# Side-chain replacements in a nanobody against the acetolactate synthase small subunit

The target, the small subunit of a bacterial acetolactate synthase: MSPTLHENLRPNKAIIRDAKRPVLRLLVRNHPGVMSHVCGLFARRAFNMEAILCLPVEDGEKSVILLLVDEDERLEQVIRQLEKLEDVLDITQEEDGHEAFEAMAEYLAAR

The starting nanobody (VHH): DVQLVESGGGLVQPGGSLRLSCAASESIAGLLVLAWYRQGPGEQRELVAVIFVPDVALYADSVKGRFTISRDNAKNMVYLLMSNLRPEDTAVYYCNRTSSHPWGQGTQVTVSS

A model of the two together, with the target as the first chain:
Amino acid sequence: MSPTLHENLRPNKAIIRDAKRPVLRLLVRNHPGVMSHVCGLFARRAFNMEAILCLPVEDGEKSVILLLVDEDERLEQVIRQLEKLEDVLDITQEEDGHEAFEAMAEYLAAR
Amino acid sequence: DVQLVESGGGLVQPGGSLRLSCAASESIAGLLVLAWYRQGPGEQRELVAVIFVPDVALYADSVKGRFTISRDNAKNMVYLLMSNLRPEDTAVYYCNRTSSHPWGQGTQVTVSS
Repeated sequence: MSPTLHENLRPNKAIIRDAKRPVLRLLVRNHPGVMSHVCGLFARRAFNMEAILCLPVEDGEKSVILLLVDEDERLEQVIRQLEKLEDVLDITQEEDGHEAFEAMAEYLAAR
Repeated sequence: DVQLVESGGGLVQPGGSLRLSCAASESIAGLLVLAWYRQGPGEQRELVAVIFVPDVALYADSVKGRFTISRDNAKNMVYLLMSNLRPEDTAVYYCNRTSSHPWGQGTQVTVSS
């Protein structure tokens, strides 16, 4: 095992804080494969997701997914395709979504 | 920007309990994250606990199992329930969204016999 890489594995706060990168909030049914379908839509378009946070909500039958993505003119098209997925119940752009990724970055750095 | 005011600190003996409160100047219902931090004497400020909507909480290893963060959107309040307090928990405690936002005055917690 090489020891040289793991010493500097800290979240990149500059990328996380970049307001030009929108955060999408998805409400999904908590079914096998939903994350694969969401990721696949971005992958097929070579549209990178910088960060992903997925948390179960309510009784665990649904999940909230936050996606930190690059500013890109194709985003509206991707959103329309995500809305067509059977397990995706709602999508919004989250104005305060960067706070969630910042908090996670701070938590990981404090471990 | 939402202003957050900490209160509820005090002097407590080891093994004791204390509940800190954080009052918000505006509705917190739309805020995705709220957190407690602390700064001990001569130390850097550190994250203690964070709560996400929908009420998923994460804790620093040093307080896990002893502290509980919660939020009450109806009252615009965030709480930190501290149990089984130790002298090393002595610090000024701060409520904030993330460290990228302005800090309040904090509330002092002193754990001493």

Residues are numbered sequentially along each chain, not by an antibody scheme. All structures and binding effects here are computed predictions, not experimental results.

The site centers on a target helix that presents acidic E99, E102 and E106 alongside nonpolar A100, A103, M104 and aromatic Y107. Nearby lie a loop with E94 and D96 and a strand with L55, P56 and V57. The nanobody meets the acidic residues largely through CDR3 (R97 to H101) and covers the nonpolar ones with V33, L47, F52 and L58.

Each design is built from and compared with the reference, the best design so far, which is initially the starting nanobody.

## L32->I

L32->I is predicted to be harmless but brings no gain, so the reference stays. In CDR1, leucine lies against the target's E94 and D96, while isoleucine keeps E94 and trades D96 for A100. In CDR3, T98 gains a hydrogen bond to the target's E99 and S100 loses one to R17. The position seems to accept either of these similarly sized hydrophobic residues.

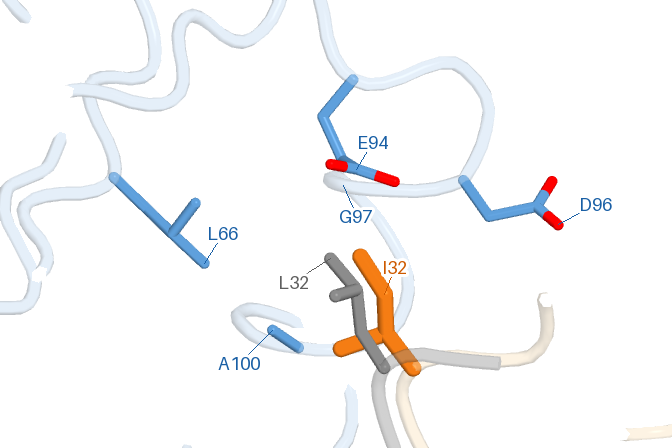
L32->I near target E94, D96 and A100, with the old side chain gray, the new one orange and target residues blue. Throughout, dashed lines are the polar contacts of just the one model drawn; a bond that most other predictions lack is treated as absent in the text.

## L31->Y + V33->R + R97->Q + S99->Y

With L31->Y + V33->R + R97->Q + S99->Y, the nanobody is a much poorer predicted binder and has no reliable pose. In the reference, L31 only grazes the target's D96, V33 rests on E99, A100 and A103, R97 forms salt bridges with D96 and E99, and S99 hydrogen-bonds to E106. Losing R97's charge or crowding the helix could each hurt, but their effects cannot be separated.

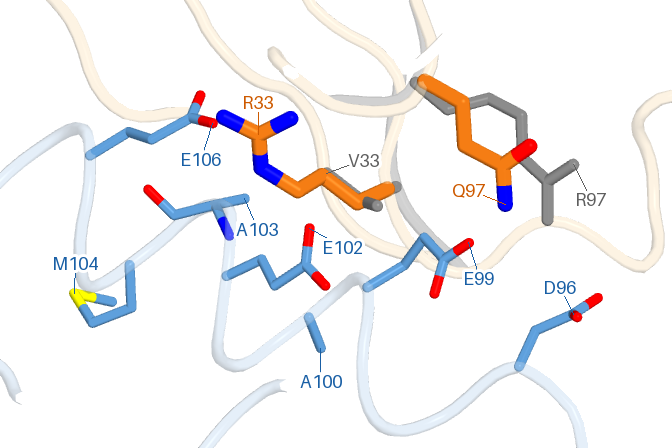
V33->R and R97->Q, overlaid on the reference pose near target D96, E99, A100 and A103.

## P54->G

P54->G is predicted to bind much better and becomes the reference. The CDR2 proline sits against the target's V57, whereas glycine only brushes P56 and V57. The new contacts arise elsewhere: the binder's L32 reaches target L66, and its F52 reaches target L53 and L55. Removing the rigid ring probably lets these hydrophobic side chains settle closer to the target.

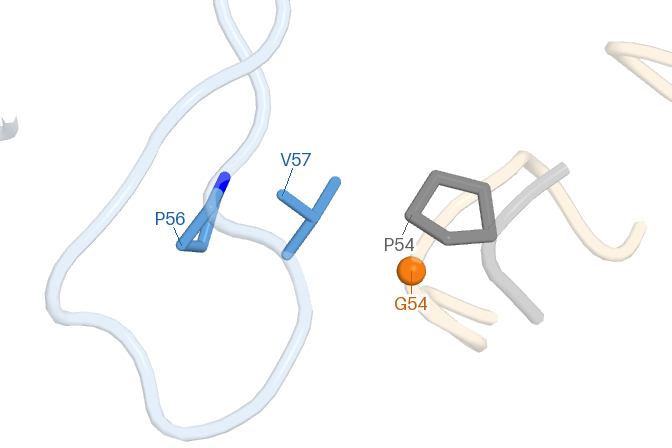
P54->G beside target P56 and V57.

## V33->H

V33->H ranks worse and is dropped. Valine in CDR1 contacts the target's E99 and A103, and histidine adds A100. The binder's V53 also gains target V57, while S100 loses its bond to R17. These contacts do not clearly explain the decline, though a larger, polar ring may suit the alanine surface less well than valine does.

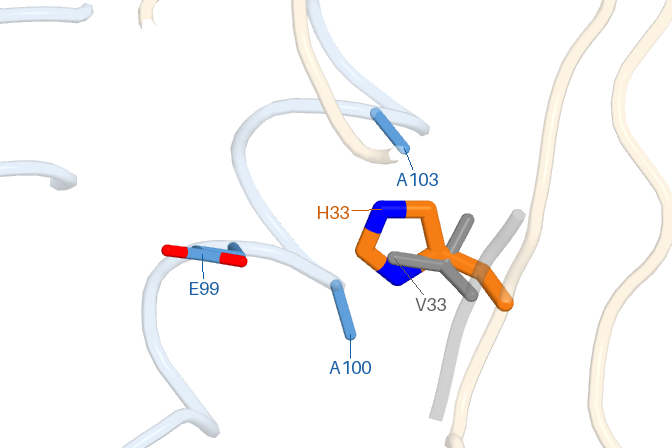
V33->H against target E99, A100 and A103.

## V53->I

V53->I leaves predicted binding about the same and is not kept. This CDR2 valine skims the target's L55 and V57, and isoleucine skims only L55, so an extra carbon seems to offer little. The bond from the binder's S100 to target R17 disappears again without an evident penalty, which suggests it is dispensable.

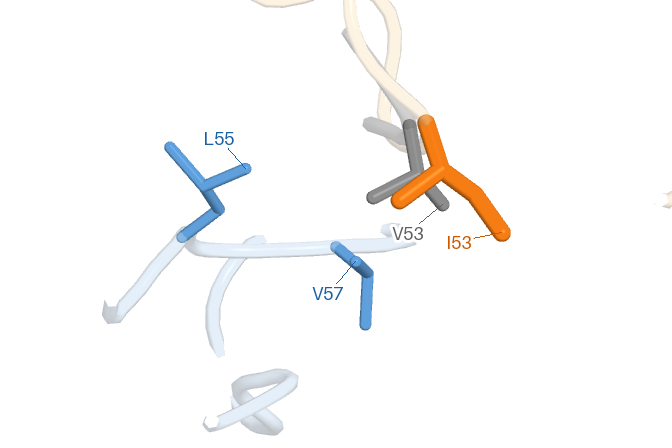
V53->I near target L55 and V57.

## G54->M + V56->A + R97->T + S99->N

The predicted effect of G54->M + V56->A + R97->T + S99->N is strongly negative, and no dependable pose emerges. The design restores bulk at position 54, shortens the valine that leans on the target's L55, removes the charge paired with D96 and E99, and alters the serine bonded to E106. Any of these could contribute.

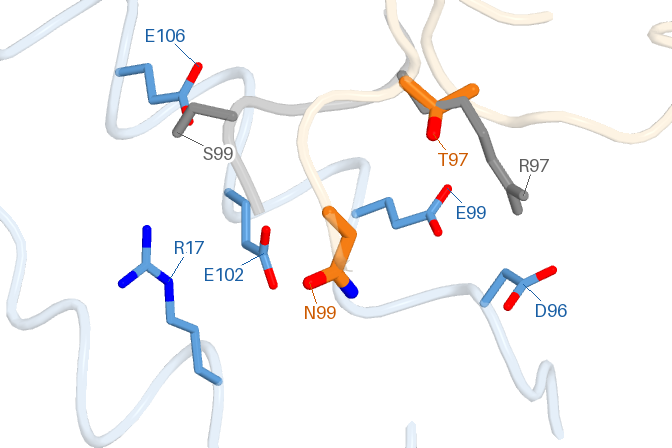
S99->N and R97->T, overlaid on the reference pose near target D96, E99 and E106.

## V56->T + L58->N + Y59->R + T98->K

V56->T + L58->N + Y59->R + T98->K ranks far worse, with no credible placement on the target. Polar residues replace V56, which covers the target's L55, and L58, which covers M104 and Y107. Y59 has only a glancing contact with Y107, while T98 hydrogen-bonds to E102. Lysine might seem suited to that acidic neighborhood, but any benefit is hidden in this combination.

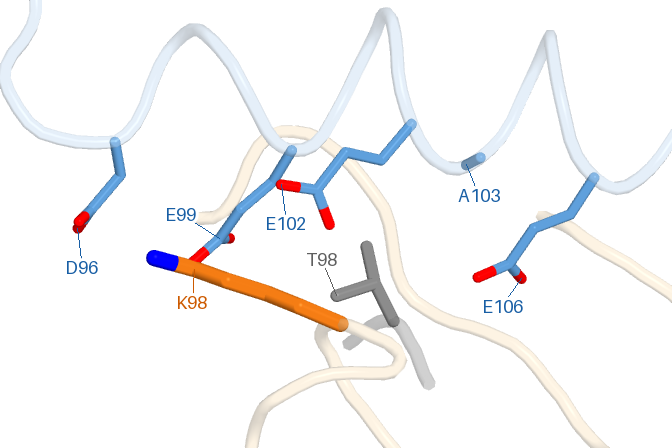
T98->K, overlaid on the reference pose near target E99 and E102.

## F52->L

F52->L gives a poorer predicted binder and is set aside. The CDR2 phenylalanine spans the target's L53 and L55 on one side and A100, A103 and M104 on the other. Leucine retains only L55, and the binder's L32 loses A100. Although still hydrophobic, leucine appears too small to bridge strand and helix.

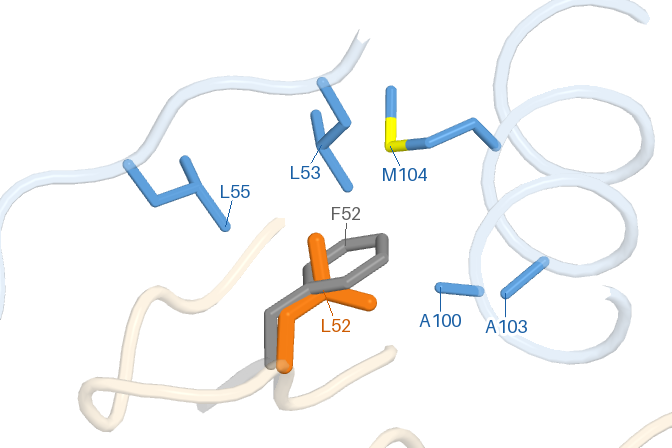
F52->L among target L53, L55, A100, A103 and M104.

## F52->M

F52->M is also predicted to bind worse, so phenylalanine stays. Methionine keeps the target's A100 and M104 but gives up L53, L55 and A103, and the binder's L32 loses L66 and A100. Leucine holds the strand and methionine the helix, which suggests that a broad ring is what covers both.

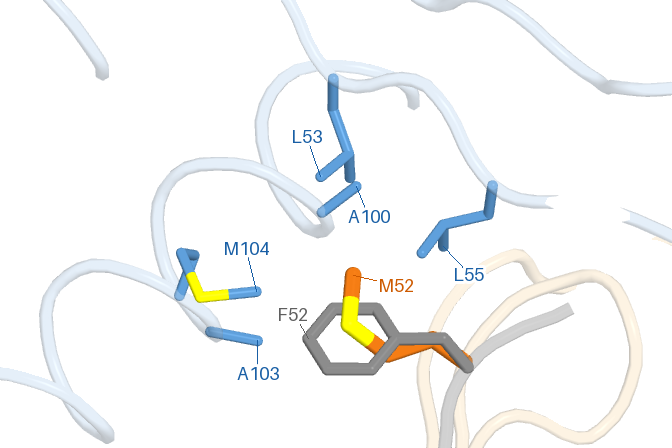
F52->M among target L53, L55, A100, A103 and M104.

## F52->M + G54->R + L58->R + S100->I

F52->M + G54->R + L58->R + S100->I is predicted to be very harmful and yields no trustworthy pose. F52->M is already unfavorable alone. The other replacements put long, charged side chains where the reference meets the target's V57, M104 and Y107, and remove the hydroxyl of S100, a residue that bonds to R17 and E102. Their individual shares are unknown.

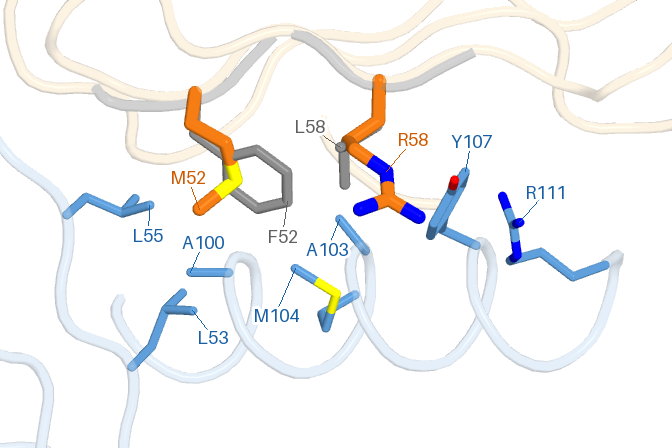
F52->M and L58->R, overlaid on the reference pose near target L55, M104 and Y107.

## G30->N + V33->A + G54->V + S100->N

The design with G30->N + V33->A + G54->V + S100->N ranks far worse, and its pose is unresolved. G30 has no steady target contact to lose. Alanine at 33 offers less surface to the target's E99 and A103, valine at 54 may crowd V57, and asparagine at 100 may not reproduce serine's hydrogen bonds. None is tested alone.

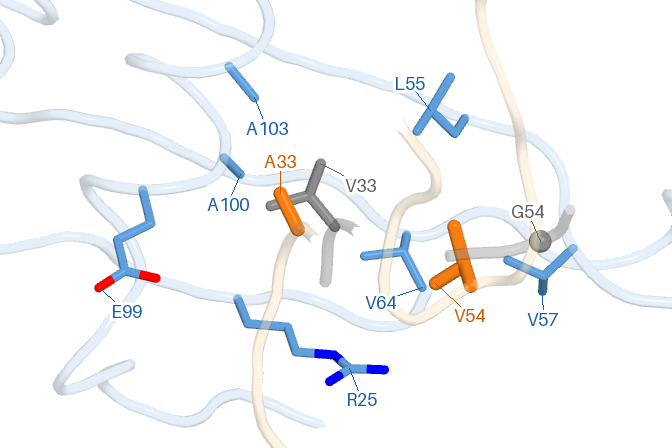
V33->A and G54->V near target L55, V57, E99 and A103.

## V56->F

The predicted effect of V56->F is neutral, and the reference keeps valine. Both CDR2 side chains rest on the target's L55, and the only addition is a contact between framework L47 and target E106. The position appears to have room for a ring without rewarding it.

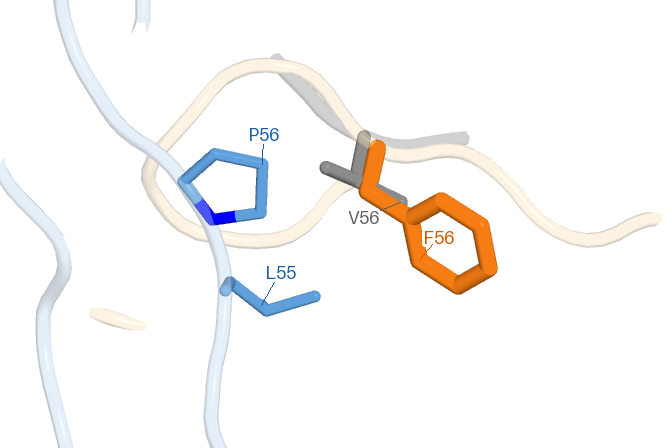
V56->F beside target L55 and P56.

## L58->W

L58->W is a far poorer predicted binder, with no reliable pose. Leucine in CDR2 fits against the target's M104 and Y107. Tryptophan is also hydrophobic, but its large, rigid rings probably cannot fit the same space. Without a pose, that explanation remains tentative.

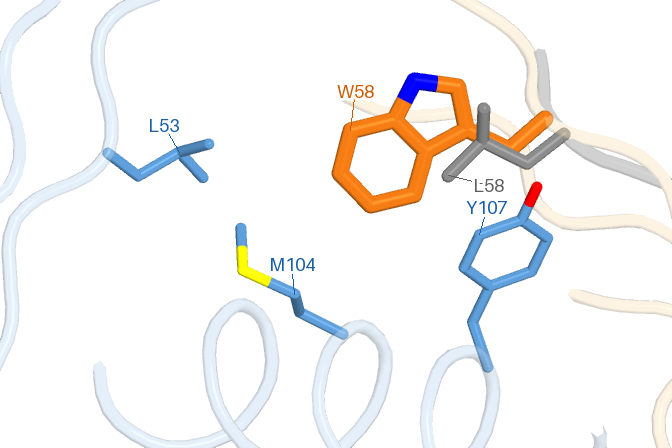
L58->W near target L53, M104 and Y107.

## R97->N

R97->N is predicted to bind much worse and is rejected. Arginine's salt bridges with the target's D96 and E99 give way to a hydrogen bond to E99. The binder's L47 gains E106, but L32 loses A100, V33 loses A103 and T98 loses its bond to E102. The long, positive side chain appears to anchor CDR3 and steady the neighboring contacts in a way that a short amide cannot.

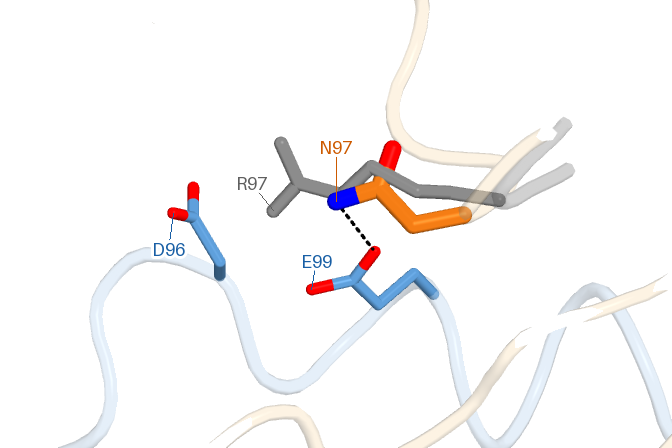
R97->N facing target D96 and E99.

## G30->N + V53->I + Y59->L + H101->R

G30->N + V53->I + Y59->L + H101->R is a better predicted binder, and all four replacements pass into the reference. H101 hydrogen-bonds to the target's E99, whereas R101 forms salt bridges with D96 and E99. N30 gains a backbone hydrogen bond to target R25, where glycine had no steady contact. I53 and L59 remain marginal, brushing target R25 and L55, and Y107, respectively. The binder's S99 loses its backbone bond to E106.

Added positive charge and the link to R25 are plausible sources of the gain, but neither is isolated. Only V53->I has been tested alone, and it makes little difference there.

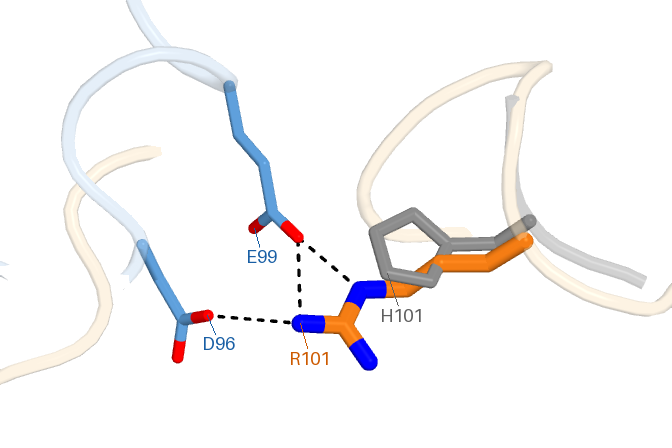
H101->R facing target D96 and E99.

## G54->Y

G54->Y ranks far worse, so glycine is retained. Tyrosine lies against the target's V57, which glycine only grazes, but the binder's N30 loses its bond to R25 and L32 loses R25 and L66. As with proline, direct contact here seems to come at the expense of a closer fit elsewhere.

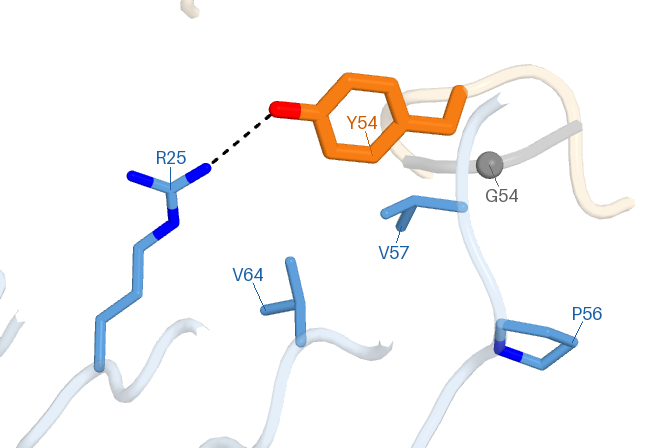
G54->Y near target R25, P56 and V57.

## The resulting nanobody

The best design overall: DVQLVESGGGLVQPGGSLRLSCAASESIANLLVLAWYRQGPGEQRELVAVIFIGDVALLADSVKGRFTISRDNAKNMVYLLMSNLRPEDTAVYYCNRTSSRPWGQGTQVTVSS

It carries G30->N + V53->I + P54->G + Y59->L + H101->R. It is predicted to bind much better than the starting nanobody, with moderate confidence in the modelled interface.

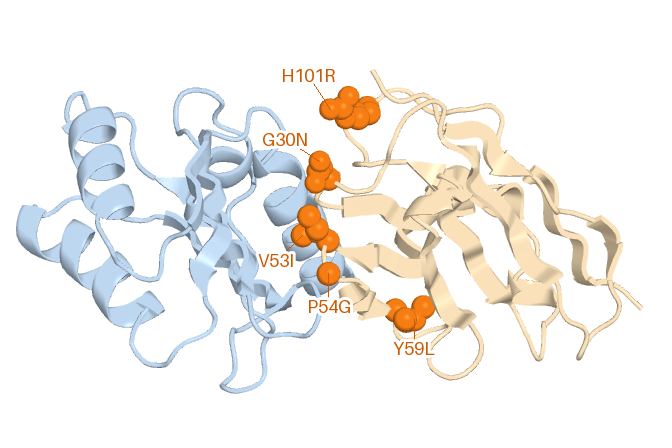
The whole final complex, with the target pale blue, the binder pale orange and side chains that differ from the start as orange spheres.

## What this target wants from a binder

The predictions favor positive charge facing the target's D96 and E99. Arginine at binder position 97 has the clearest support, while R101 is supported only in combination. Binder Y37, S99 and S100 supply hydrogen bonds to target E106 and E102, and D61 pairs with R111, though none is tested individually.

On the nonpolar surface, the predictions favor hydrophobic side chains of the right size: phenylalanine at binder position 52 to bridge strand and helix, valine at 33 over the target's alanines, and leucine at 58 against M104 and Y107. Glycine is preferred at 54, apparently because it lets L32 and F52 approach closely. Positions 32, 53 and 56 tolerate the hydrophobic alternatives tried.

The changes to avoid, by these predictions, are bulk at 54, tryptophan at 58, histidine at 33, a smaller side chain at 52 and loss of the charge at 97.